Nanobody variants against an AlpA family transcriptional regulator

The target is an AlpA family transcriptional regulator from Nitrosomonadales, possibly a single domain of it. Nothing here is measured: all structures and effects on binding are computed predictions.

Target sequence: MQSNLLQSVPAHGQQHQVIDYLITRKTVEKLSGLSRATIYRLIKAGKFPRPLSIGSGAVRWRQSDVVAWQQSLSATV

Starting nanobody: QLQLVESGGGLVQAGGSMRLSCAASRNIIDILMGWHRQAPGKQRELVAKILNSRPDYADSVKGRFTISRDNTKNTVYLQMNSLKVEDTAVYYCAAFDLLTEENYWGQGTQVTVSS

A model of the two together, with the target as the first chain:
């Protein structure tokens, strides 16, 4: 979370004042409870959102995509 | 297929402690594990769930119950402290396979808390 690009994005957009954070894999692990290995296995299986490339080999996830994935699991456990 | 077997239930005095175990028939990597309970005359309710090392609890048990897992033993635990008579229920182990999106249930174990 520290020093990532989302921290520099203004919180005061013209409409709705809603910002969709771009989060690191470490933050995805914290929010979802998934390990690194599990994230990549689920991505390969088409069961987890793929990250966005932001250049120089770095990737990020939209926080809204991770939240949507998490909500899709609500049916059982 | 994933089979779940609960153990550790029984009779305990109010204020006491008990630990439930749920043994899975294969590794529980990529498996969301949890405990539900059903008291007489009530609907089954989620008690606690864990994905890897991130737990989540029902409000009624926060601070008293702890869920944990041991991947080397394919086992999930529910440590229940400061037990109350209202914790009396059949406790079910549950699993959700994140890759196949299939659900599994154990047969349940009775926990009875006497005053």
């Amino acid at each position: 979370m520290q020093s990532n690009l989302l921290q520099s994005v203004p919180a005061h957009g013209q409409q709705h004042q809603v910002i969709d954070y771009l989060i690191t894999r470490k933050t995805v692990e914290k929010l979802s409870g998934l390990s690194r290995a599990t994230i990549y296995r689920l991505i390969k299986a088409g069961k987890f959102p793929r990250p966005l490339s932001i250049g120089s080999g770095a990737v990020r996830w939209r926080q809204s995509d991770v939240v949507a994935w998490q909500q899709s699991l609500s049916a059982t456990v | 297929q994933l089979q779940l077997v609960e153990s550790g239930g029984g009779l305990v005095q109010a204020g006491g402690s008990m630990r439930l175990s749920c043994a899975a028939s294969r590794n529980i990597i990529d498996i969301l594990m949890g405990w539900h309970r059903q008291a007489p005359g009530k609907q089954r309710e989620l008690v606690a769930k864990i994905l890897n090392s991130r737990p989540d609890y029902a409000d009624s048990v926060k601070g008293r119950f702890t869920i944990s897992r041991d991947n080397t033993k394919n086992t999930v635990y529910l440590q229940m402290n400061s037990l109350k008579v209202e914790d009396t229920a059949v406790y079910y182990c549950a699993a959700f396979d994140l890759l196949t999106e299939e659900n599994y249930w154990g047969q349940g174990t009775q926990v009875t808390v006497s005053s």

Numbering is sequential along each chain, not by an antibody scheme. In the starting design, CDR3 supplies a hydrophobic cluster: Phe96, Leu98 and Leu99 together cover target Arg41, Leu42, Trp69, Leu73 and Thr76. Binder Glu101 forms a salt bridge with target Lys47. In CDR1, Asp30 pairs with target Arg41 and hydrogen-bonds to Thr38. CDR2 lies along target Lys30 to Leu34, while binder Leu32 and framework His36 meet the target's last residue, Val77. This design is the first baseline, meaning the best so far, from which each candidate is made.

The L99W variant is predicted to be a weaker binder than the baseline. Leu99 in CDR3 rests against target Arg41 and Leu42, whereas the tryptophan candidate has no reliable placement. The large indole may not fit this helix surface.

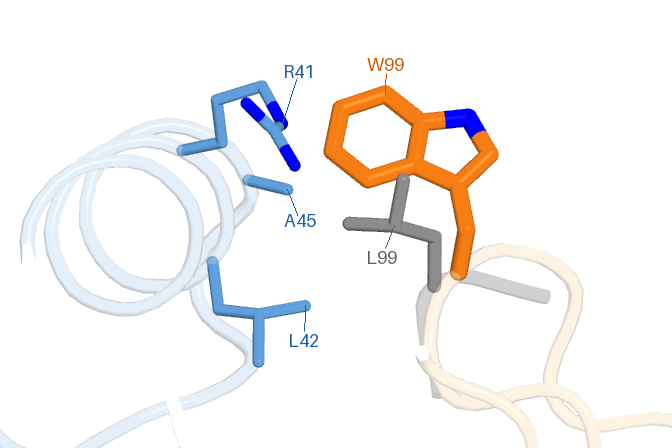
L99W, with the old side chain in gray, the new one in orange and target Arg41, Leu42 and Ala45 in blue. Only one of the repeated predictions is pictured each time, with dashes for its possible hydrogen bonds; the discussion ignores those that don't recur across predictions.

Benchmarked against the baseline, R54Q/L98W ranks far lower for predicted binding. Arg54 in CDR2 hydrogen-bonds to the target backbone at Lys30 and Leu31, and binder Leu98 sits among target Leu42, Trp69 and Leu73. The new pose is uncertain. Crowding by tryptophan is plausible, but the two swaps cannot be separated here.

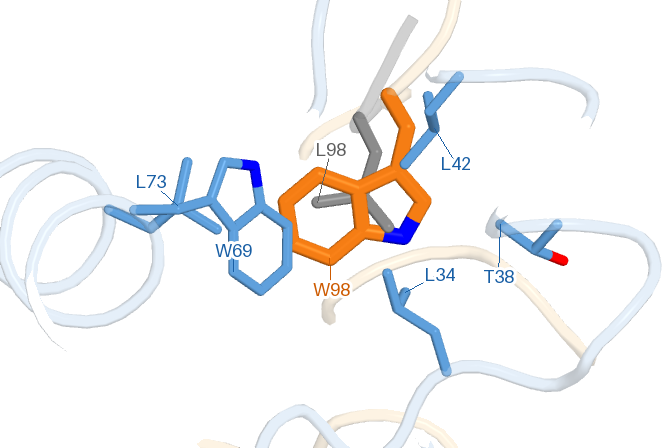
L98W with target Leu42, Trp69 and Leu73.

N52D/L99E/N103Y in the binder greatly weakens modelled binding. Binder Asn52 hydrogen-bonds to the backbone of target Gly33, Leu99 covers target Arg41 and Leu42, and Asn103 only grazes target Thr76. No dependable complex emerges after the swaps. A charge beside hydrophobic Leu42 could be costly even with Arg41 nearby, though any of the three may contribute.

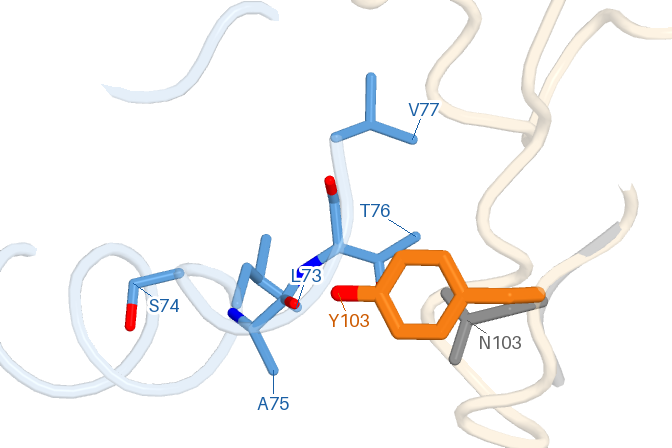
N103Y laid onto the earlier design's pose, with target Leu73 through Val77.

Against the baseline, I29S is predicted to leave binding about the same. Ile29 in CDR1 brushes target Thr38 and Arg41, and serine brushes only Thr38. Elsewhere, binder Leu51 picks up target Trp69. The isoleucine's bulk seems to matter little, and the baseline stays.

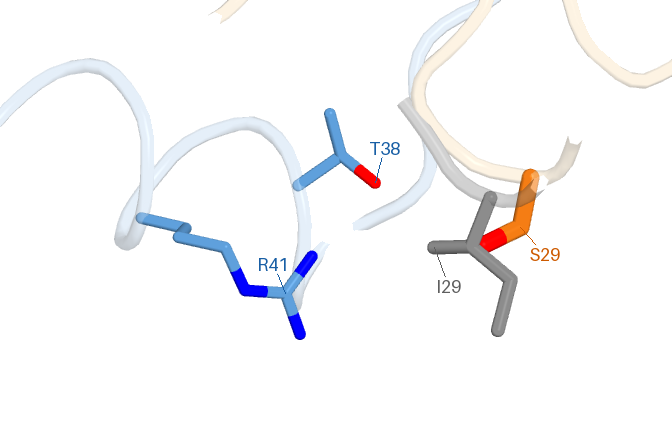
I29S with target Thr38 and Arg41.

The model says D30F severely weakens the interface. Binder Asp30 has both a hydrogen bond to target Thr38 and a salt bridge to Arg41. A phenyl ring can make neither, which probably explains why this candidate cannot be placed with confidence.

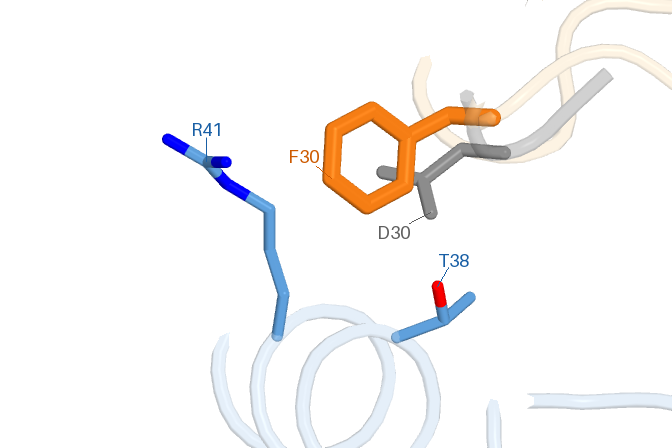
D30F with target Thr38 and Arg41.

With L32F/K49E/N103Y, the complex is expected to form far less readily. In the baseline, binder Leu32 leans on target Val77, Lys49 has no steady partner, and Asn103 skims target Thr76. The candidate's position is unresolved, so the effects of two new rings and a charge reversal cannot be told apart.

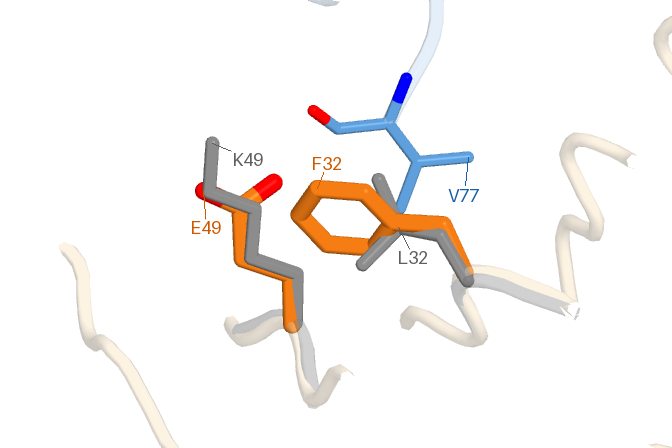
L32F/K49E laid onto the earlier design's pose, with target Val77.

The M33E/L98Q variant is predicted to be a much weaker binder than the baseline. It has no convincing pose. Polar glutamine probably suits target Leu42, Trp69 and Leu73 less well than leucine does. Met33 in CDR1 has no consistent target contact, but a charge there might disturb the nanobody itself.

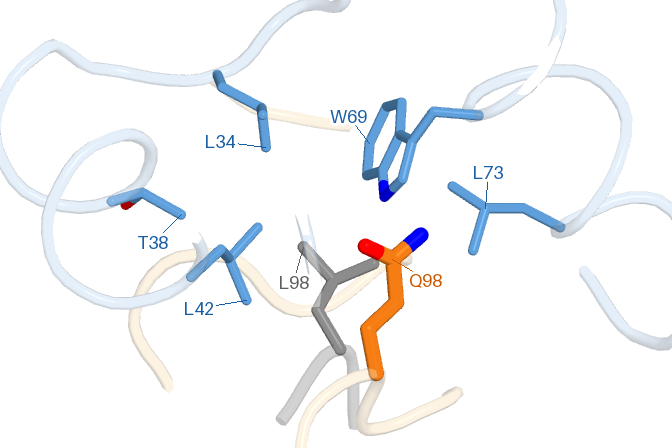
L98Q laid onto the earlier design's pose, with target Leu42, Trp69 and Leu73.

Set against the baseline, R54V ranks about equally for predicted binding. Valine gives up the arginine's hydrogen bonds to the backbone of target Lys30 and Leu31 but still touches Gly33. Binder Leu51 loses Gly33, while Leu99 gains a backbone hydrogen bond to target Lys47. The arginine's bonds appear dispensable or compensated. The swap is not kept.

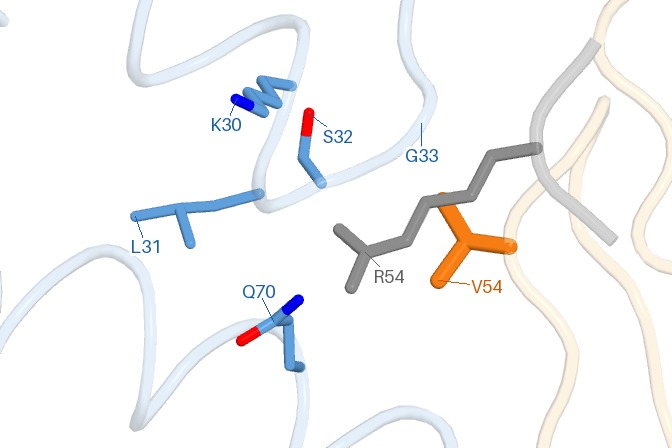
R54V with target Lys30 through Gly33 and Gln70.

E101W in CDR3 strengthens modelled binding to the target. Glutamate forms a salt bridge with target Lys47. Tryptophan forfeits it, but still lies against the lysine and also reaches target Leu73, while binder Leu51 loses contact with Gly33. Covering the lysine's hydrocarbon stem and the leucine is probably worth more than the charge pair. This candidate becomes the baseline.

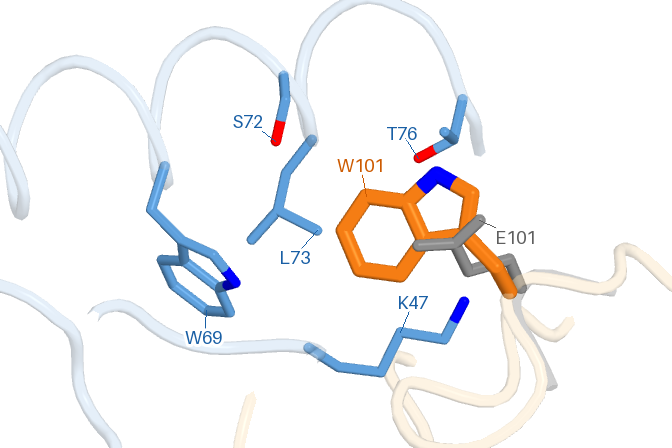
E101W with target Lys47, Trp69 and Leu73.

Against this baseline, W101L is predicted to make a far poorer binder. Trp101 spans target Lys47 and Leu73, but the leucine candidate finds no well-defined pose. Hydrophobicity alone seems insufficient, and the reach and flat face of the indole may be what counts.

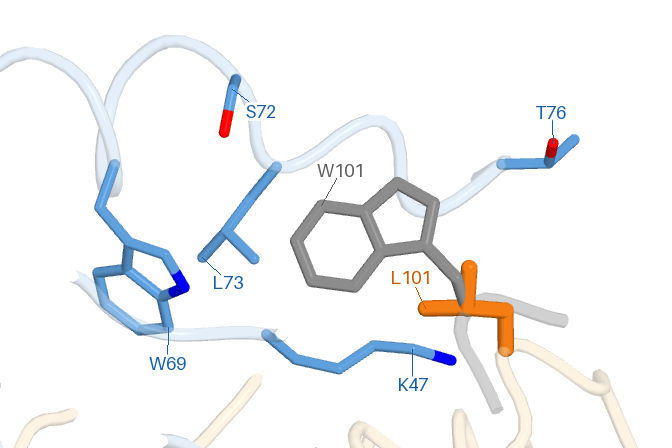
W101L with target Lys47, Trp69 and Leu73.

The model says A95I greatly weakens the interface. At this CDR3 position, alanine and isoleucine both make only glancing contact with target Val77, so the contacts do not explain the drop. A bulkier, branched residue might distort the base of the loop.

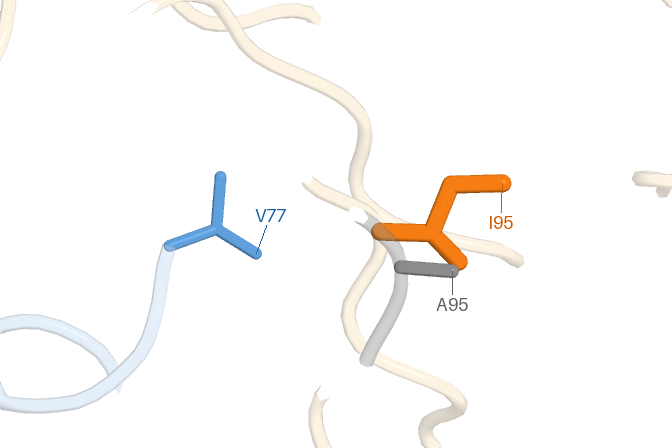
A95I with target Val77.

If the binder takes S53T/N103L, the complex is expected to form more readily. Neither serine nor threonine at CDR2 position 53 holds a steady target contact. Binder Asn103, which in this baseline hydrogen-bonds to the backbone of target Val77, becomes a leucine that just grazes Thr76. These contacts do not account for the gain, and neither swap is isolated. Both join E101W in the baseline.

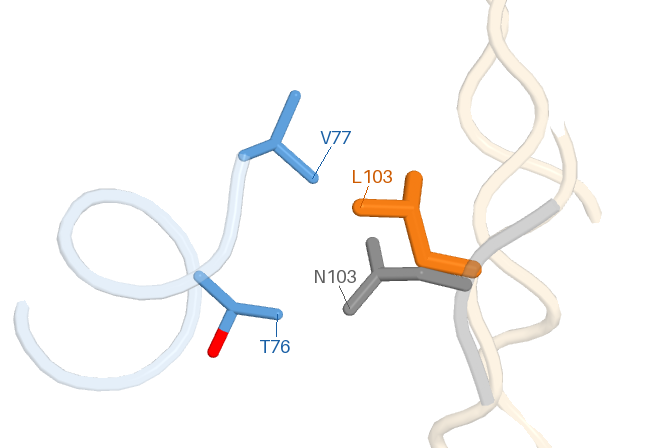
N103L with target Thr76 and Val77.

The N52G/R54K/F96H variant is predicted to bind far more weakly than the baseline. Gly52 loses the asparagine's hydrogen bond to target Gly33, although binder Thr53 gains a backbone-to-backbone bond there. Lys54 keeps the bond to target Leu31, drops the one to Lys30 and rests on Ser32. His96 retains target Thr76 and Val77 and adds a hydrogen bond to Thr76, but loses the phenylalanine's contact with Leu73. That lost hydrophobic contact is one possible cause among several.

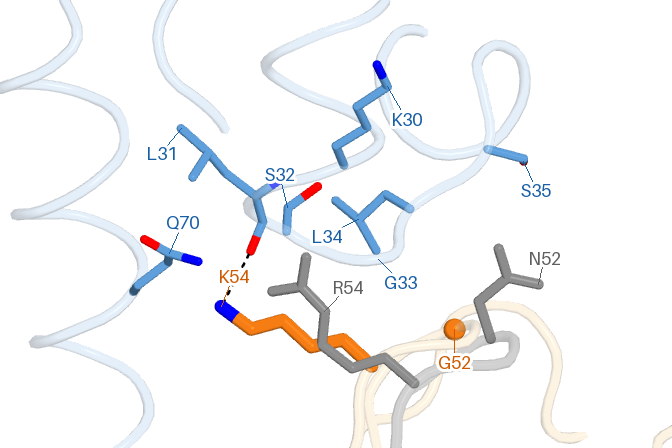
N52G/R54K with target Lys30 through Ser35 and Gln70.

Benchmarked against the baseline, F96H alone ranks far lower for predicted binding. Binder Phe96 covers target Leu73, Thr76 and Val77, while the histidine candidate cannot be reliably positioned. The smaller, more polar ring seems a poor match for this patch, and could by itself account for the previous candidate's fall.

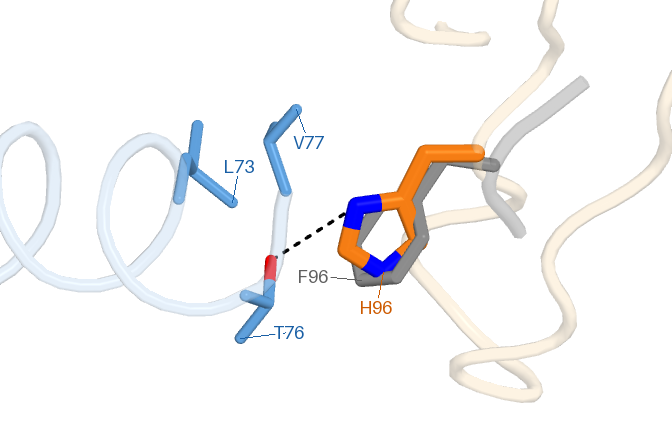
F96H with target Leu73, Thr76 and Val77.

D30E in CDR1 sharply weakens computed binding. Glutamate keeps the salt bridge to target Arg41 and touches Thr38, but no longer hydrogen-bonds to it. Binder Leu32 also loses target Leu73, while Trp101 regains contact with Lys47. Since the charge is unchanged, the extra methylene probably spoils a geometry that suits aspartate.

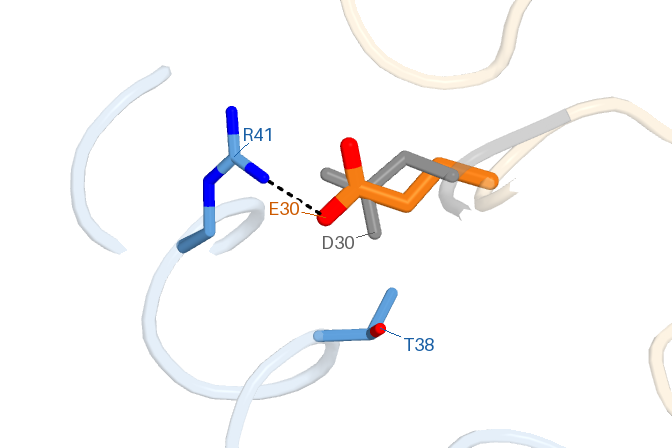
D30E with target Thr38 and Arg41.

Against the baseline, I29L/L98I is predicted to leave a much poorer binder. Leu29 loses the isoleucine's faint contacts with target Thr38 and Arg41. Ile98 meets target Leu42, Trp69 and Leu73 just as leucine does, and binder Leu103 gains Val77. The contacts offer no clear reason. Branching nearer the backbone at 98 might strain the fit, but that swap is not tested alone.

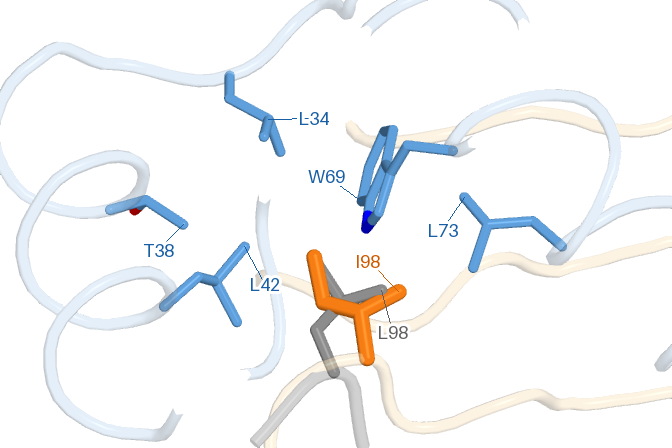
L98I with target Leu42, Trp69 and Leu73.

The model says K49R/N52G/L103N strengthens the interface. Lys49 in CDR2 scarcely reaches target Ser74 and Val77, whereas arginine hydrogen-bonds to the backbone of Leu73 and Val77 and lies against Leu73. Gly52 gives up the bond to target Gly33, but binder Thr53 now bonds to that backbone, partly through its own. The restored Asn103 rests on target Val77, and binder Leu51 gains Leu73. Binder Arg54 loses its bond to Lys30, and Phe96 loses Val77. Arginine's several donors suit backbone oxygens, and glycine may let CDR2 settle closer, though no single swap can be credited. All three enter the baseline.

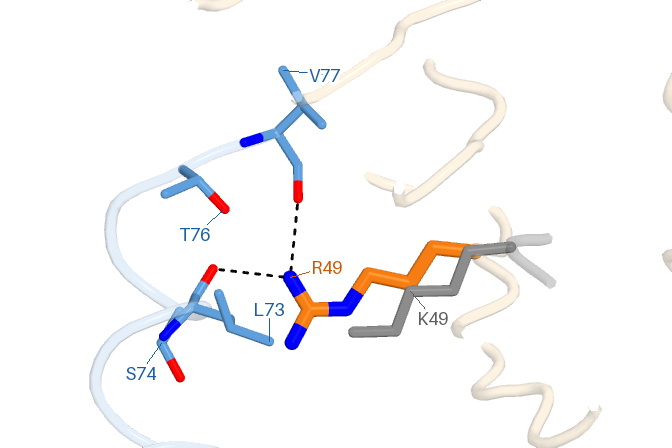
K49R with target Leu73, Ser74, Thr76 and Val77.

With A95V, the complex is expected to form far less readily. Binder Ala95 lightly touches target Val77, and valine has no steady contact. Binder Phe96 regains Val77, but Arg49 and Leu51 stop packing against target Leu73, and Thr53 loses a hydrogen bond to Gly33. As with isoleucine, added bulk here may shift the surrounding loops.

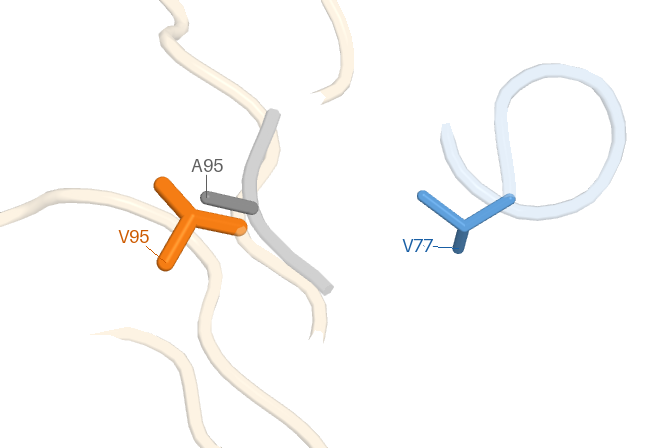
A95V with target Val77.

The best design overall is K49R/N52G/S53T/E101W relative to the start, with position 103 back at asparagine. It ranks far above the starting design for predicted binding, and its interface is modelled with confidence.

Final sequence: QLQLVESGGGLVQAGGSMRLSCAASRNIIDILMGWHRQAPGKQRELVARILGTRPDYADSVKGRFTISRDNTKNTVYLQMNSLKVEDTAVYYCAAFDLLTWENYWGQGTQVTVSS

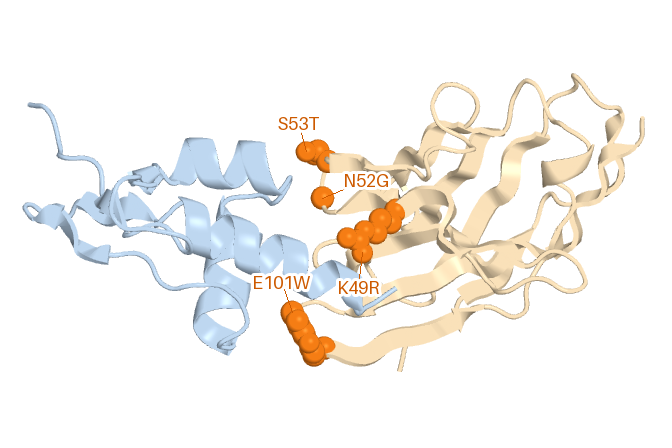
The whole final complex, with the target in pale blue, the binder in pale orange and the side chains that differ from the start as orange spheres.

The predictions favor a binder that covers the target's hydrophobic surface at Leu42, Trp69 and Leu73 with well-matched side chains. In CDR3, that means phenylalanine at 96, leucines at 98 and 99, and tryptophan at 101 reaching from target Lys47 to Leu73. The case for Leu98 rests only on combined swaps. In CDR1, the preference is for a short acid at 30, where aspartate engages both target Thr38 and Arg41.

The favored CDR2 combines Arg49, Gly52 and Thr53, with hydrogen bonds to the target backbone at Gly33, Leu73 and Val77, though the evidence supports these residues only as a group. Binder positions 29 and 54 look more forgiving, accepting serine and valine respectively. The predictions argue against branched bulk in place of Ala95, histidine at 96, tryptophan at 99, leucine at 101, and either lengthening or removing the acid at 30.